Mutations in an antibody Fv against a Bradyrhizobium DNA-binding protein

Target, the Bradyrhizobium DNA-binding protein: MATEQAPANYLPRKKAGAYIGERVRGRPYSEITLIGWERDGRGPPVTRIGRDVVYFIPSIEKWMRDQEQSVPGRRQSASAA

Starting Fv, numbered sequentially along each chain: VH: QVQLQESGAEVMKPGASVKISCKATGYTFTLYAMEWMKQRPGGGLEYIGEILLPPGNVYYNEKFKGKATFTADTSSNTAYMQLSSLTSEDSAVYYCARLTSEDSYWGQGTTLTVSS VL: DIELTQSPATLSVTPGDSVSLSCRASQSVSKYLHWYQQKSHEPPRLLIKYATTLESGIPSRFSGSGSGTDFTLSINSVETEDFGMYFCGQGKDDKLTFGGGTKLEIK

Folding the sequences together gives this model.
């Protein structure tokens, strides 16, 4: 978690929670919240690299922009880079 | 410019319900959570909870579960908070706010007075 | 719940004085501590975000310091428009909590 070495432009789940939360409400979303969003098909796409879950920053940003629509953006995990 | 415009002051009797509105302009309504706070005279701020649409998240502070209900209308960029079963303890100023890492915007406040 | 204890409850000062307001958290809130000013019949106004970052449009006589559990708001050379209530607020996680406030009043 704290020792994760994500590729450039990727964030591990904890940092993705902070990235999203700080932008939408000024404080982190927990990993549990993001896991719940993933389970429900409602969150940003995830990328699995081995056992690690990471989020591609541009995909997070697209997911956030797509929230303007009544239909959520893509609900699947992003392909591994 | 971001603006949050709340509905006007309300005077209500115990047992009634009230719905406070918060109309947002100047930004993309669905990108940010809307926060709700309560402030009684001489008291500090209390957090009631938030709504984020989508993904449809609502969070209620335990103290306000059953008291407050959040909804929103994305076609009018308006967030709502309904307070039910009003008592004198609900007399307060209520704020909506959009709080992000970059900035902070608050509504002007809605004064609710509950009196017999 | 994370409790925020502000001290002192009241500061009576003369314009030109410098003051420090304290906010202590019951557990670490990391950098997620903010300072607000509130004047009568107005909504809170953000002064300092993330413990130390001055909000745009706020005079440089305001500054914030601290991390973890102990935080300070400093006002260098208080001006007449600075009188009012000051709250700290924390947002480490889902539930926001606020301190009880410090009233800055004219001596």
């Amino acid at each position: 978690m704290a020792t994760e070495q994500a590729p450039a432009n990727y964030l591990p789940r904890k940092k993705a929670g902070a990235y999203i939360g700080e932008r939408v409400r000024g404080r982190p979303y927990s990993e549990i919240t993001l896991i719940g969003w993933e389970r429900d098909g409602r969150g940003p796409p995830v990328t699995r690299i081995g056992r690690d879950v990471v989020y591609f920053i541009p995909s997070i940003e697209k997911w956030m922009r797509d929230q303007e629509q009544s239909v959520p953006g893509r609900r699947q995990s992003a392909s591994a880079a | 410019q971001v603006q949050l415009q709340e509905s006007g002051a309300e005077v209500m009797k115990p047992g009634a319900s009230v719905k406070i509105s918060c109309k947002a302009t100047g930004y993309t309504f669905t990108l940010y959570a809307m926060e709700w706070m309560k402030q009684r005279p001489g008291g500090g701020l209390e957090y009631i909870g938030e709504i984020l649409l989508p993904p449809g998240n609502v969070y209620y502070n335990e103290k306000f579960k059953g008291k407050a209900t959040f909804t929103a209308d994305t076609s009018s960029n308006t967030a709502y908070m309904q307070l039910s079963s009003l008592t004198s303890e609900d007399s307060a100023v209520y704020y909506c706010a959009r709080l992000t890492s970059e900035d902070s915007y608050w509504g002007q406040g809605t004064t609710l007075t509950v009196s017999s | 719940d994370i409790e925020l204890t502000q001290s002192p409850a009241t500061l009576s000062v003369t314009p030109g004085d410098s003051v420090s307001l304290s906010c202590r958290a019951s557990q670490s809130v990391s950098k997620y501590l903010h300072w607000y000013q509130q004047k009568s019949h107005e909504p809170p106004r953000l002064l300092i975000k993330y413990a130390t970052t001055l909000e745009s449009g706020i005079p440089s006589r305001f500054s914030g310091s601290g991390s973890g559990t102990d935080f300070t708001l400093s006002i260098n050379s208080v001006e007449t428009e600075d009188f009012g209530m000051y709250f700290c607020g924390q947002g480490k996680d889902d539930k926001l909590t606020f301190g009880g406030g410090t009233k800055l009043e004219i001596k």

All structures and effects reported here came from a structural model and are plausible but untested predictions.

1. VH T to I at position 28 (CDR-H1), with VL L to G at position 96 (CDR-L3), was predicted to bind far worse than the starting design. VH T28 had rested against target E68, and VL L96 against target R27. The variant could not be placed reliably, so its contacts offered no explanation.

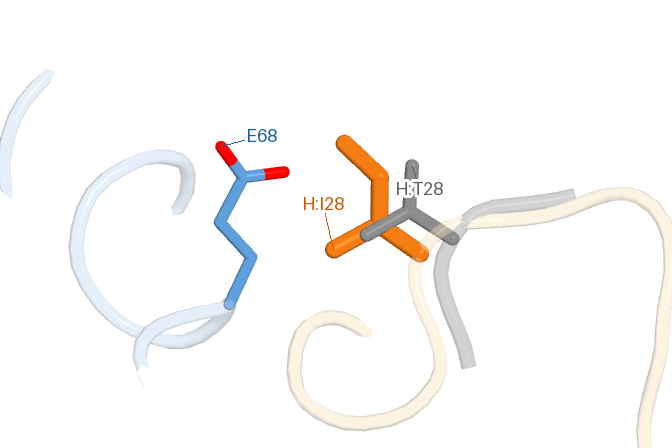
VH T to I at position 28 beside target E68, with the old side chain gray, the new one orange and target residues blue. Each close-up shows one of several predicted models, with close polar atoms joined by dashes; the text goes by what most predictions agree on, which may be fewer bonds.

2. VH T to R at position 30 (CDR-H1) and VL Y to L at position 50 (CDR-L2) together impaired predicted binding. Arginine exchanged hydrogen bonds to the backbone of target Q67 and E68 for contact with Q67 and a bond to target S70. Leucine, lacking tyrosine's hydroxyl, lost the bond to the target G26 backbone. Either change could have been responsible.

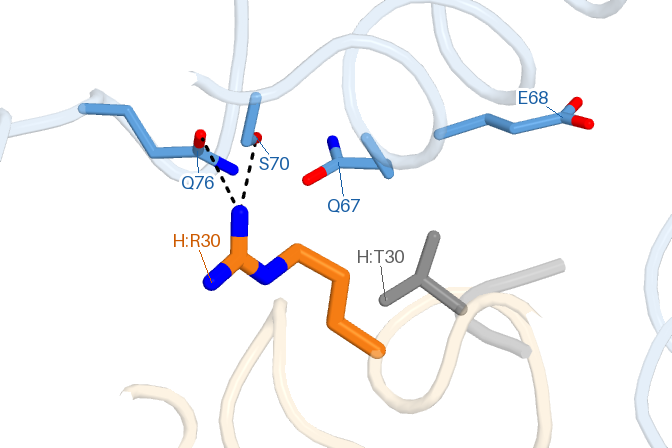
VH T to R at position 30, with target Q67, E68, S70 and Q76.

3. The variant combining VH P to G at position 55 (CDR-H2) and VL G to D at position 91 (CDR-L3) scored below the starting design. Glycine kept the backbone hydrogen bond to target R42 but lost proline's packing there. Aspartate met target R27 without forming a salt bridge, and the pose shifted.

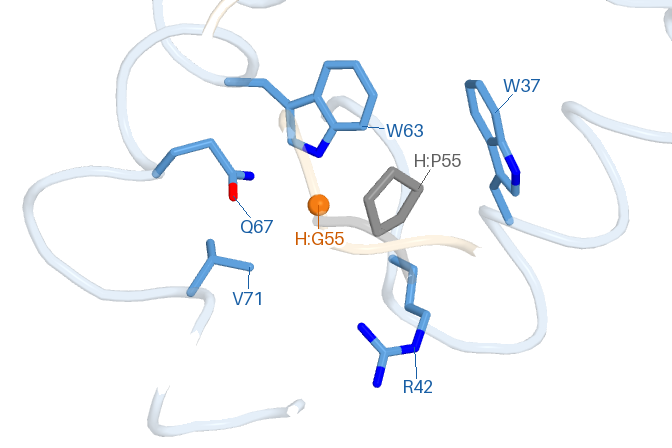
VH P to G at position 55, with target W37, R42, W63, Q67 and V71.

4. VL H to S at position 34 (CDR-L1) was predicted to improve binding and became the running best. Histidine had only grazed target G26, and serine made no lasting contact, but VL D93 gained a backbone hydrogen bond to target R25. The smaller side chain may have let that target loop settle more comfortably.

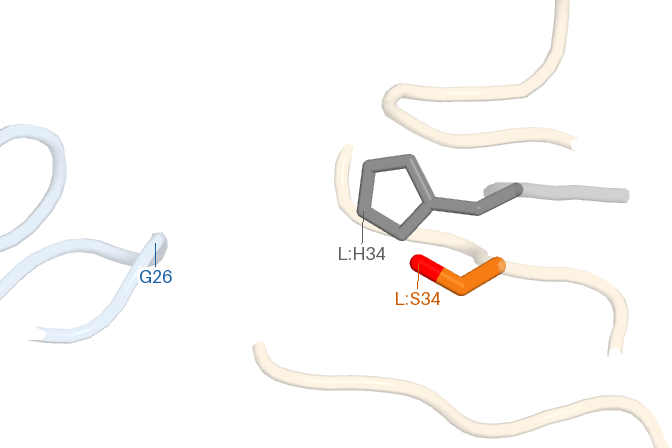
VL H to S at position 34, with target G26.

5. With VL S to E at position 30 (CDR-L1), predicted binding was essentially unchanged, and the running best stood. Serine had no stable contact, and glutamate only brushed target K14 despite their opposite charges. Hydrogen bonds from VH N57 to target R42 and from VL D93 to target R25 disappeared without evident cost.

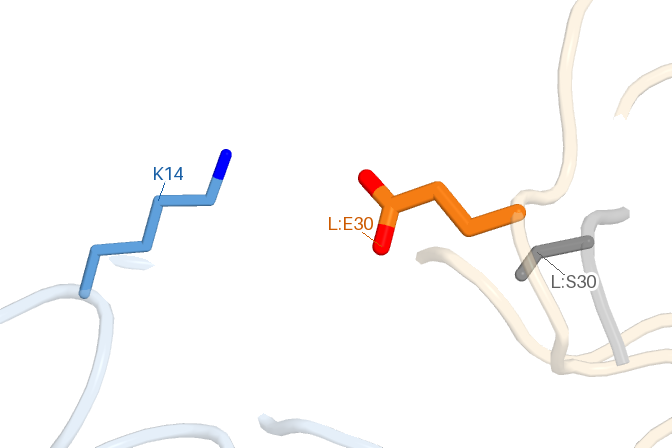
VL S to E at position 30, with target K14.

6. VL Y to K at position 32 (CDR-L1) scored far below the running best. Tyrosine had hydrogen-bonded to target E22 and lain against both E22 and P28, whereas lysine hardly reached either. VL Y50 picked up a bond to E22, but VH N57 lost its bonds to target R42. A flexible, charged chain was apparently a poor substitute for the broad ring.

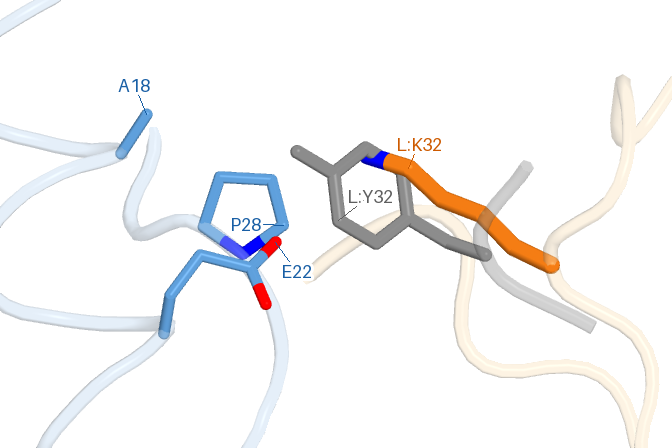
VL Y to K at position 32, with target A18, E22 and P28.

7. Predicted binding was weaker with VH L to I at position 31 (CDR-H1) plus VL Y to D at position 32. Isoleucine gave up leucine's contact with target E68 and only skimmed target V24. Aspartate, short and charged like target E22, held no contact. The pose moved, and VL hydrogen bonds to target R25, G26 and R27 were lost.

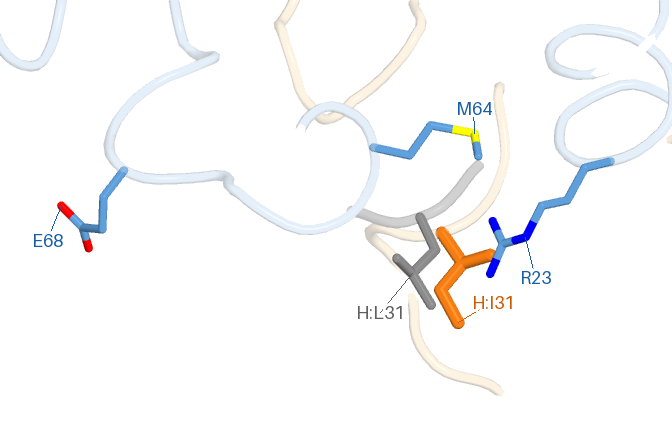
VH L to I at position 31, with target R23, M64 and E68.

8. VH L to V at position 99 (CDR-H3), paired with VL Y to K at position 32, was predicted to bind worse. Valine lost the backbone-to-backbone hydrogen bond with target G26. Lysine formed a salt bridge with target E22 this time, but tyrosine's packing against E22 and P28 was gone, again suggesting that charge could not replace the ring.

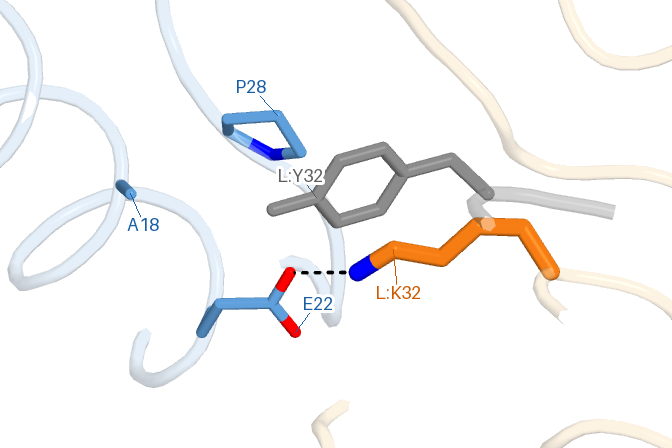
VL Y to K at position 32, with target A18, E22 and P28.

9. VH P to L at position 54 and VH P to A at position 55, both in CDR-H2, scored above the running best and were carried forward. Leucine extended proline's contact with target Q67 to W63 and M64. Alanine kept the backbone bond to target R42 and now nestled against target W37 and W63. VH L31 also reached target M64, while VH G56 bonded to R42 in place of VH N57. Better coverage of this hydrophobic patch probably explained the gain.

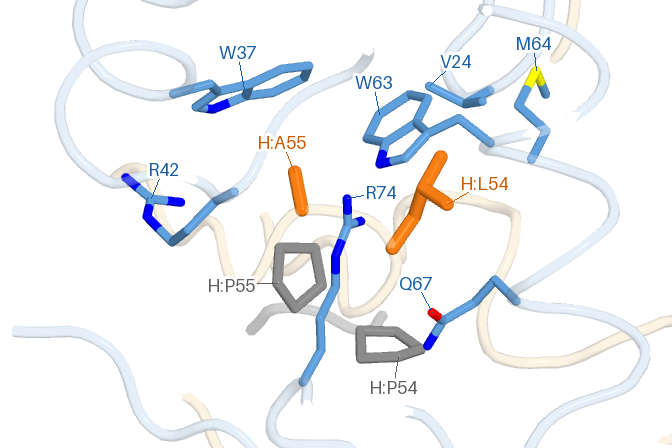
VH P to L at position 54 and P to A at position 55, with the old binder laid onto the new pose, beside target V24, W37, R42, W63, M64 and Q67.

10. VH L to M at position 54 with VL D to G at position 94 (CDR-L3) scored about level with the running best and was not kept. Methionine still covered target W63 and M64, though not Q67. Glycine lost the salt bridge to target R25 but retained the backbone bond to target R27. That salt bridge seemed dispensable, unless the mutations offset each other.

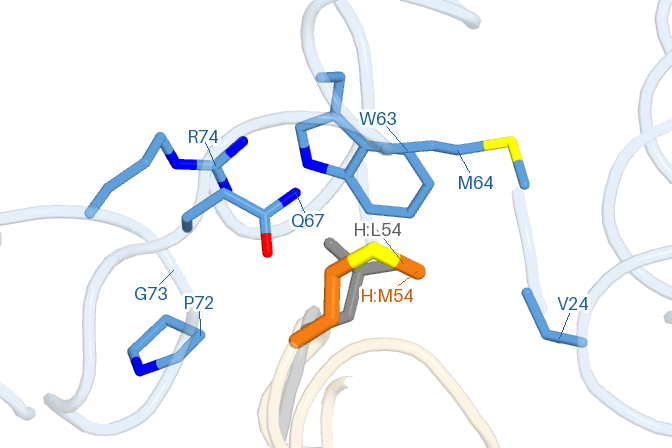
VH L to M at position 54, with target V24, W63, M64 and Q67.

11. VH S to L at position 101 (CDR-H3) made little difference to predicted binding and was set aside. Serine's side-chain hydrogen bond to the target E22 backbone went, but leucine preserved the packing and the backbone-to-backbone bond with that residue. The main chain appeared to matter more here than the hydroxyl.

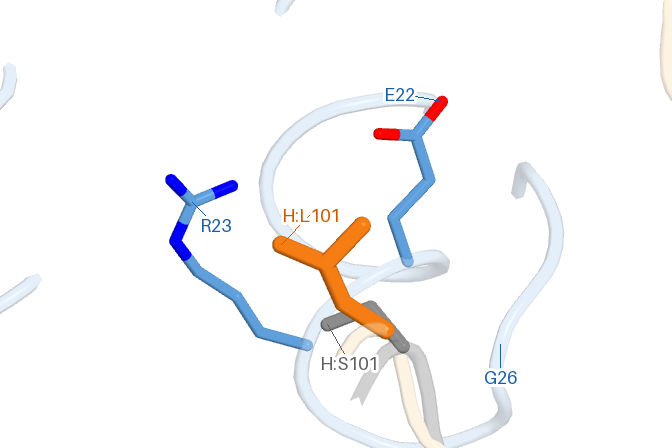
VH S to L at position 101, with target E22, R23 and G26.

12. VH L to G at position 53 (CDR-H2) weakened predicted binding. Leucine had only glanced off target R75, and glycine was similarly marginal near target Q67 and Q76. However, VH L54 lost target W63, and VH L31 lost target M64. Leucine may have supported the loop shape that presented its neighbors to these residues.

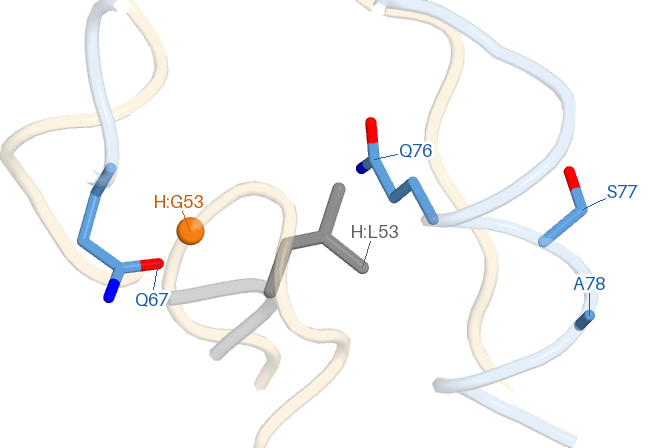
VH L to G at position 53, with target Q67, Q76, S77 and A78.

13. Predicted binding held steady with VH T to S at position 30, which was not adopted. In the running best, threonine made only faint contact with target Q67, and serine did the same. The methyl group seemed to contribute little.

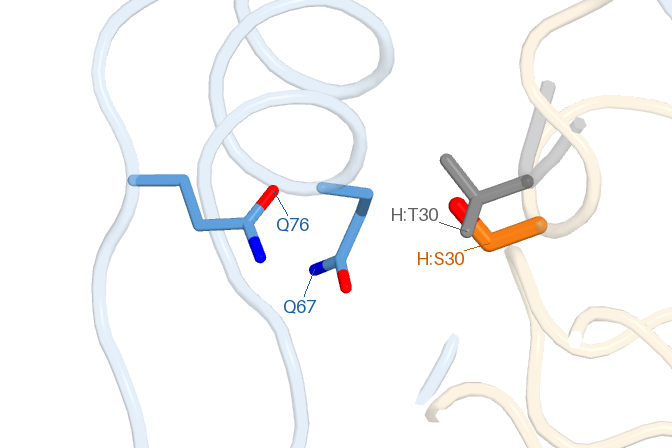
VH T to S at position 30, with target Q67 and Q76.

14. VH A to P at position 55, restoring the original residue, was predicted to bind worse. Proline kept alanine's contacts and added packing against target R42, yet VH L54 came away from target W63 and M64, and VH L31 from M64. This isolated a benefit of alanine next to VH L54, probably because proline's rigid ring kept that leucine from seating.

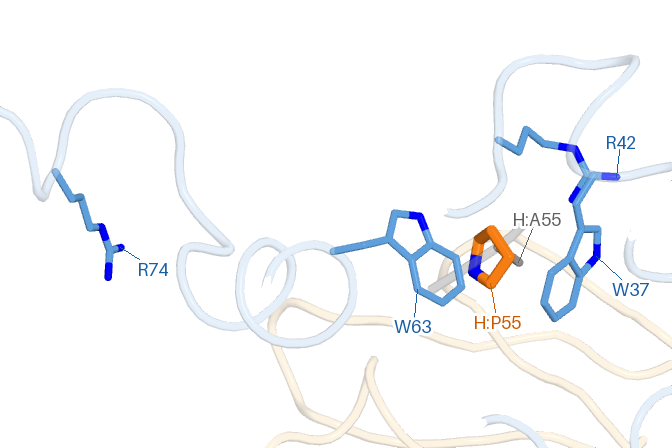
VH A to P at position 55, with target W37, R42, W63 and R74.

15. Predicted binding was much weaker for VH V to G at position 58 (CDR-H2) combined with VL G to F at position 91. Valine had made no stable contact, while glycine lay loosely by target S79 to A81. Phenylalanine pressed against target R27, which the original glycine had only grazed, and VL K31 and Y32 lost contacts with target E22. Crowding by the ring was a possible cause, though not separable from the VH mutation.

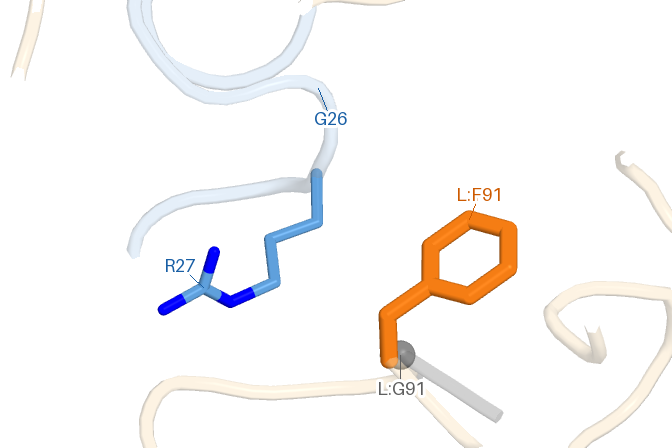
VL G to F at position 91, with target G26 and R27.

16. VH T to D at position 100 (CDR-H3) neither improved nor impaired predicted binding appreciably, so the running best remained. Threonine had leaned on target R23, while aspartate sat loosely near R23 and R25 without a salt bridge. New hydrogen bonds from VH N57 to target R42 and VL D94 to target S30 may have compensated.

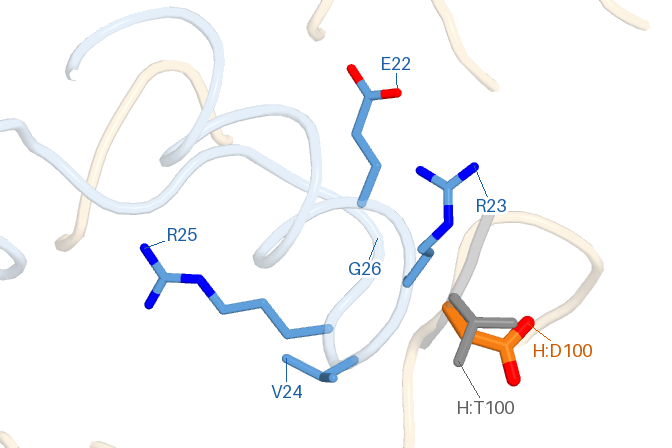
VH T to D at position 100, with target E22, R23, V24, R25 and G26.

17. VH Y to D at position 32 (CDR-H1) scored below the running best. Tyrosine had covered target R23 and V24, which aspartate scarcely reached. VL D94 gained hydrogen bonds to target S30 and T33, but these apparently did not make up for the lost aromatic surface.

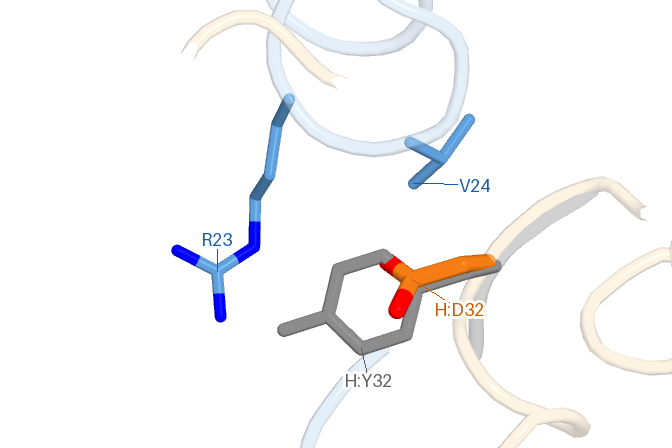
VH Y to D at position 32, with target R23 and V24.

The best design overall was variant 9, carrying VL H to S at position 34, VH P to L at position 54 and VH P to A at position 55. It was predicted to bind far better than the starting design, with moderate confidence in the modelled interface.

Final Fv: VH: QVQLQESGAEVMKPGASVKISCKATGYTFTLYAMEWMKQRPGGGLEYIGEILLLAGNVYYNEKFKGKATFTADTSSNTAYMQLSSLTSEDSAVYYCARLTSEDSYWGQGTTLTVSS VL: DIELTQSPATLSVTPGDSVSLSCRASQSVSKYLSWYQQKSHEPPRLLIKYATTLESGIPSRFSGSGSGTDFTLSINSVETEDFGMYFCGQGKDDKLTFGGGTKLEIK

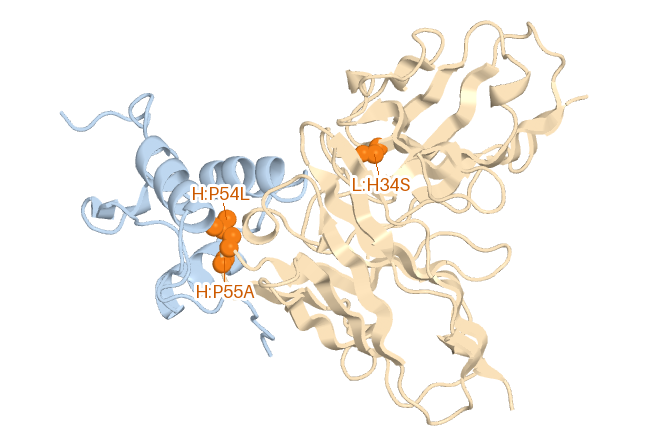
The final complex, with the target pale blue, the binder pale orange and side chains that differ from the start as orange spheres.

The predictions favored a binder that covered the hydrophobic patch of target W37, W63 and M64. This called for leucine, or perhaps methionine, at VH 54 and a small alanine at VH 55, with VH L31 alongside and VH L53 as likely support.

They also favored tyrosine at position 32 of both chains, against target R23 and V24 for VH, and target E22 and P28 for VL. Serine was preferred to histidine at VL 34. The target stretch from E22 to R27 was held by backbone hydrogen bonds from VH A33, L99 and S101, and its arginines by salt bridges from the acidic VH E35 and E50, although A33 and these glutamates were never mutated.

The changes to avoid were charged replacements for either tyrosine, glycine at VH 53, and proline at VH 55 beside the leucine. Larger residues at VL 91 and the loss of VL Y50 or L96 were also suspect, but were tested only alongside other mutations. Adding a charge near an oppositely charged target residue brought no predicted gain in any variant.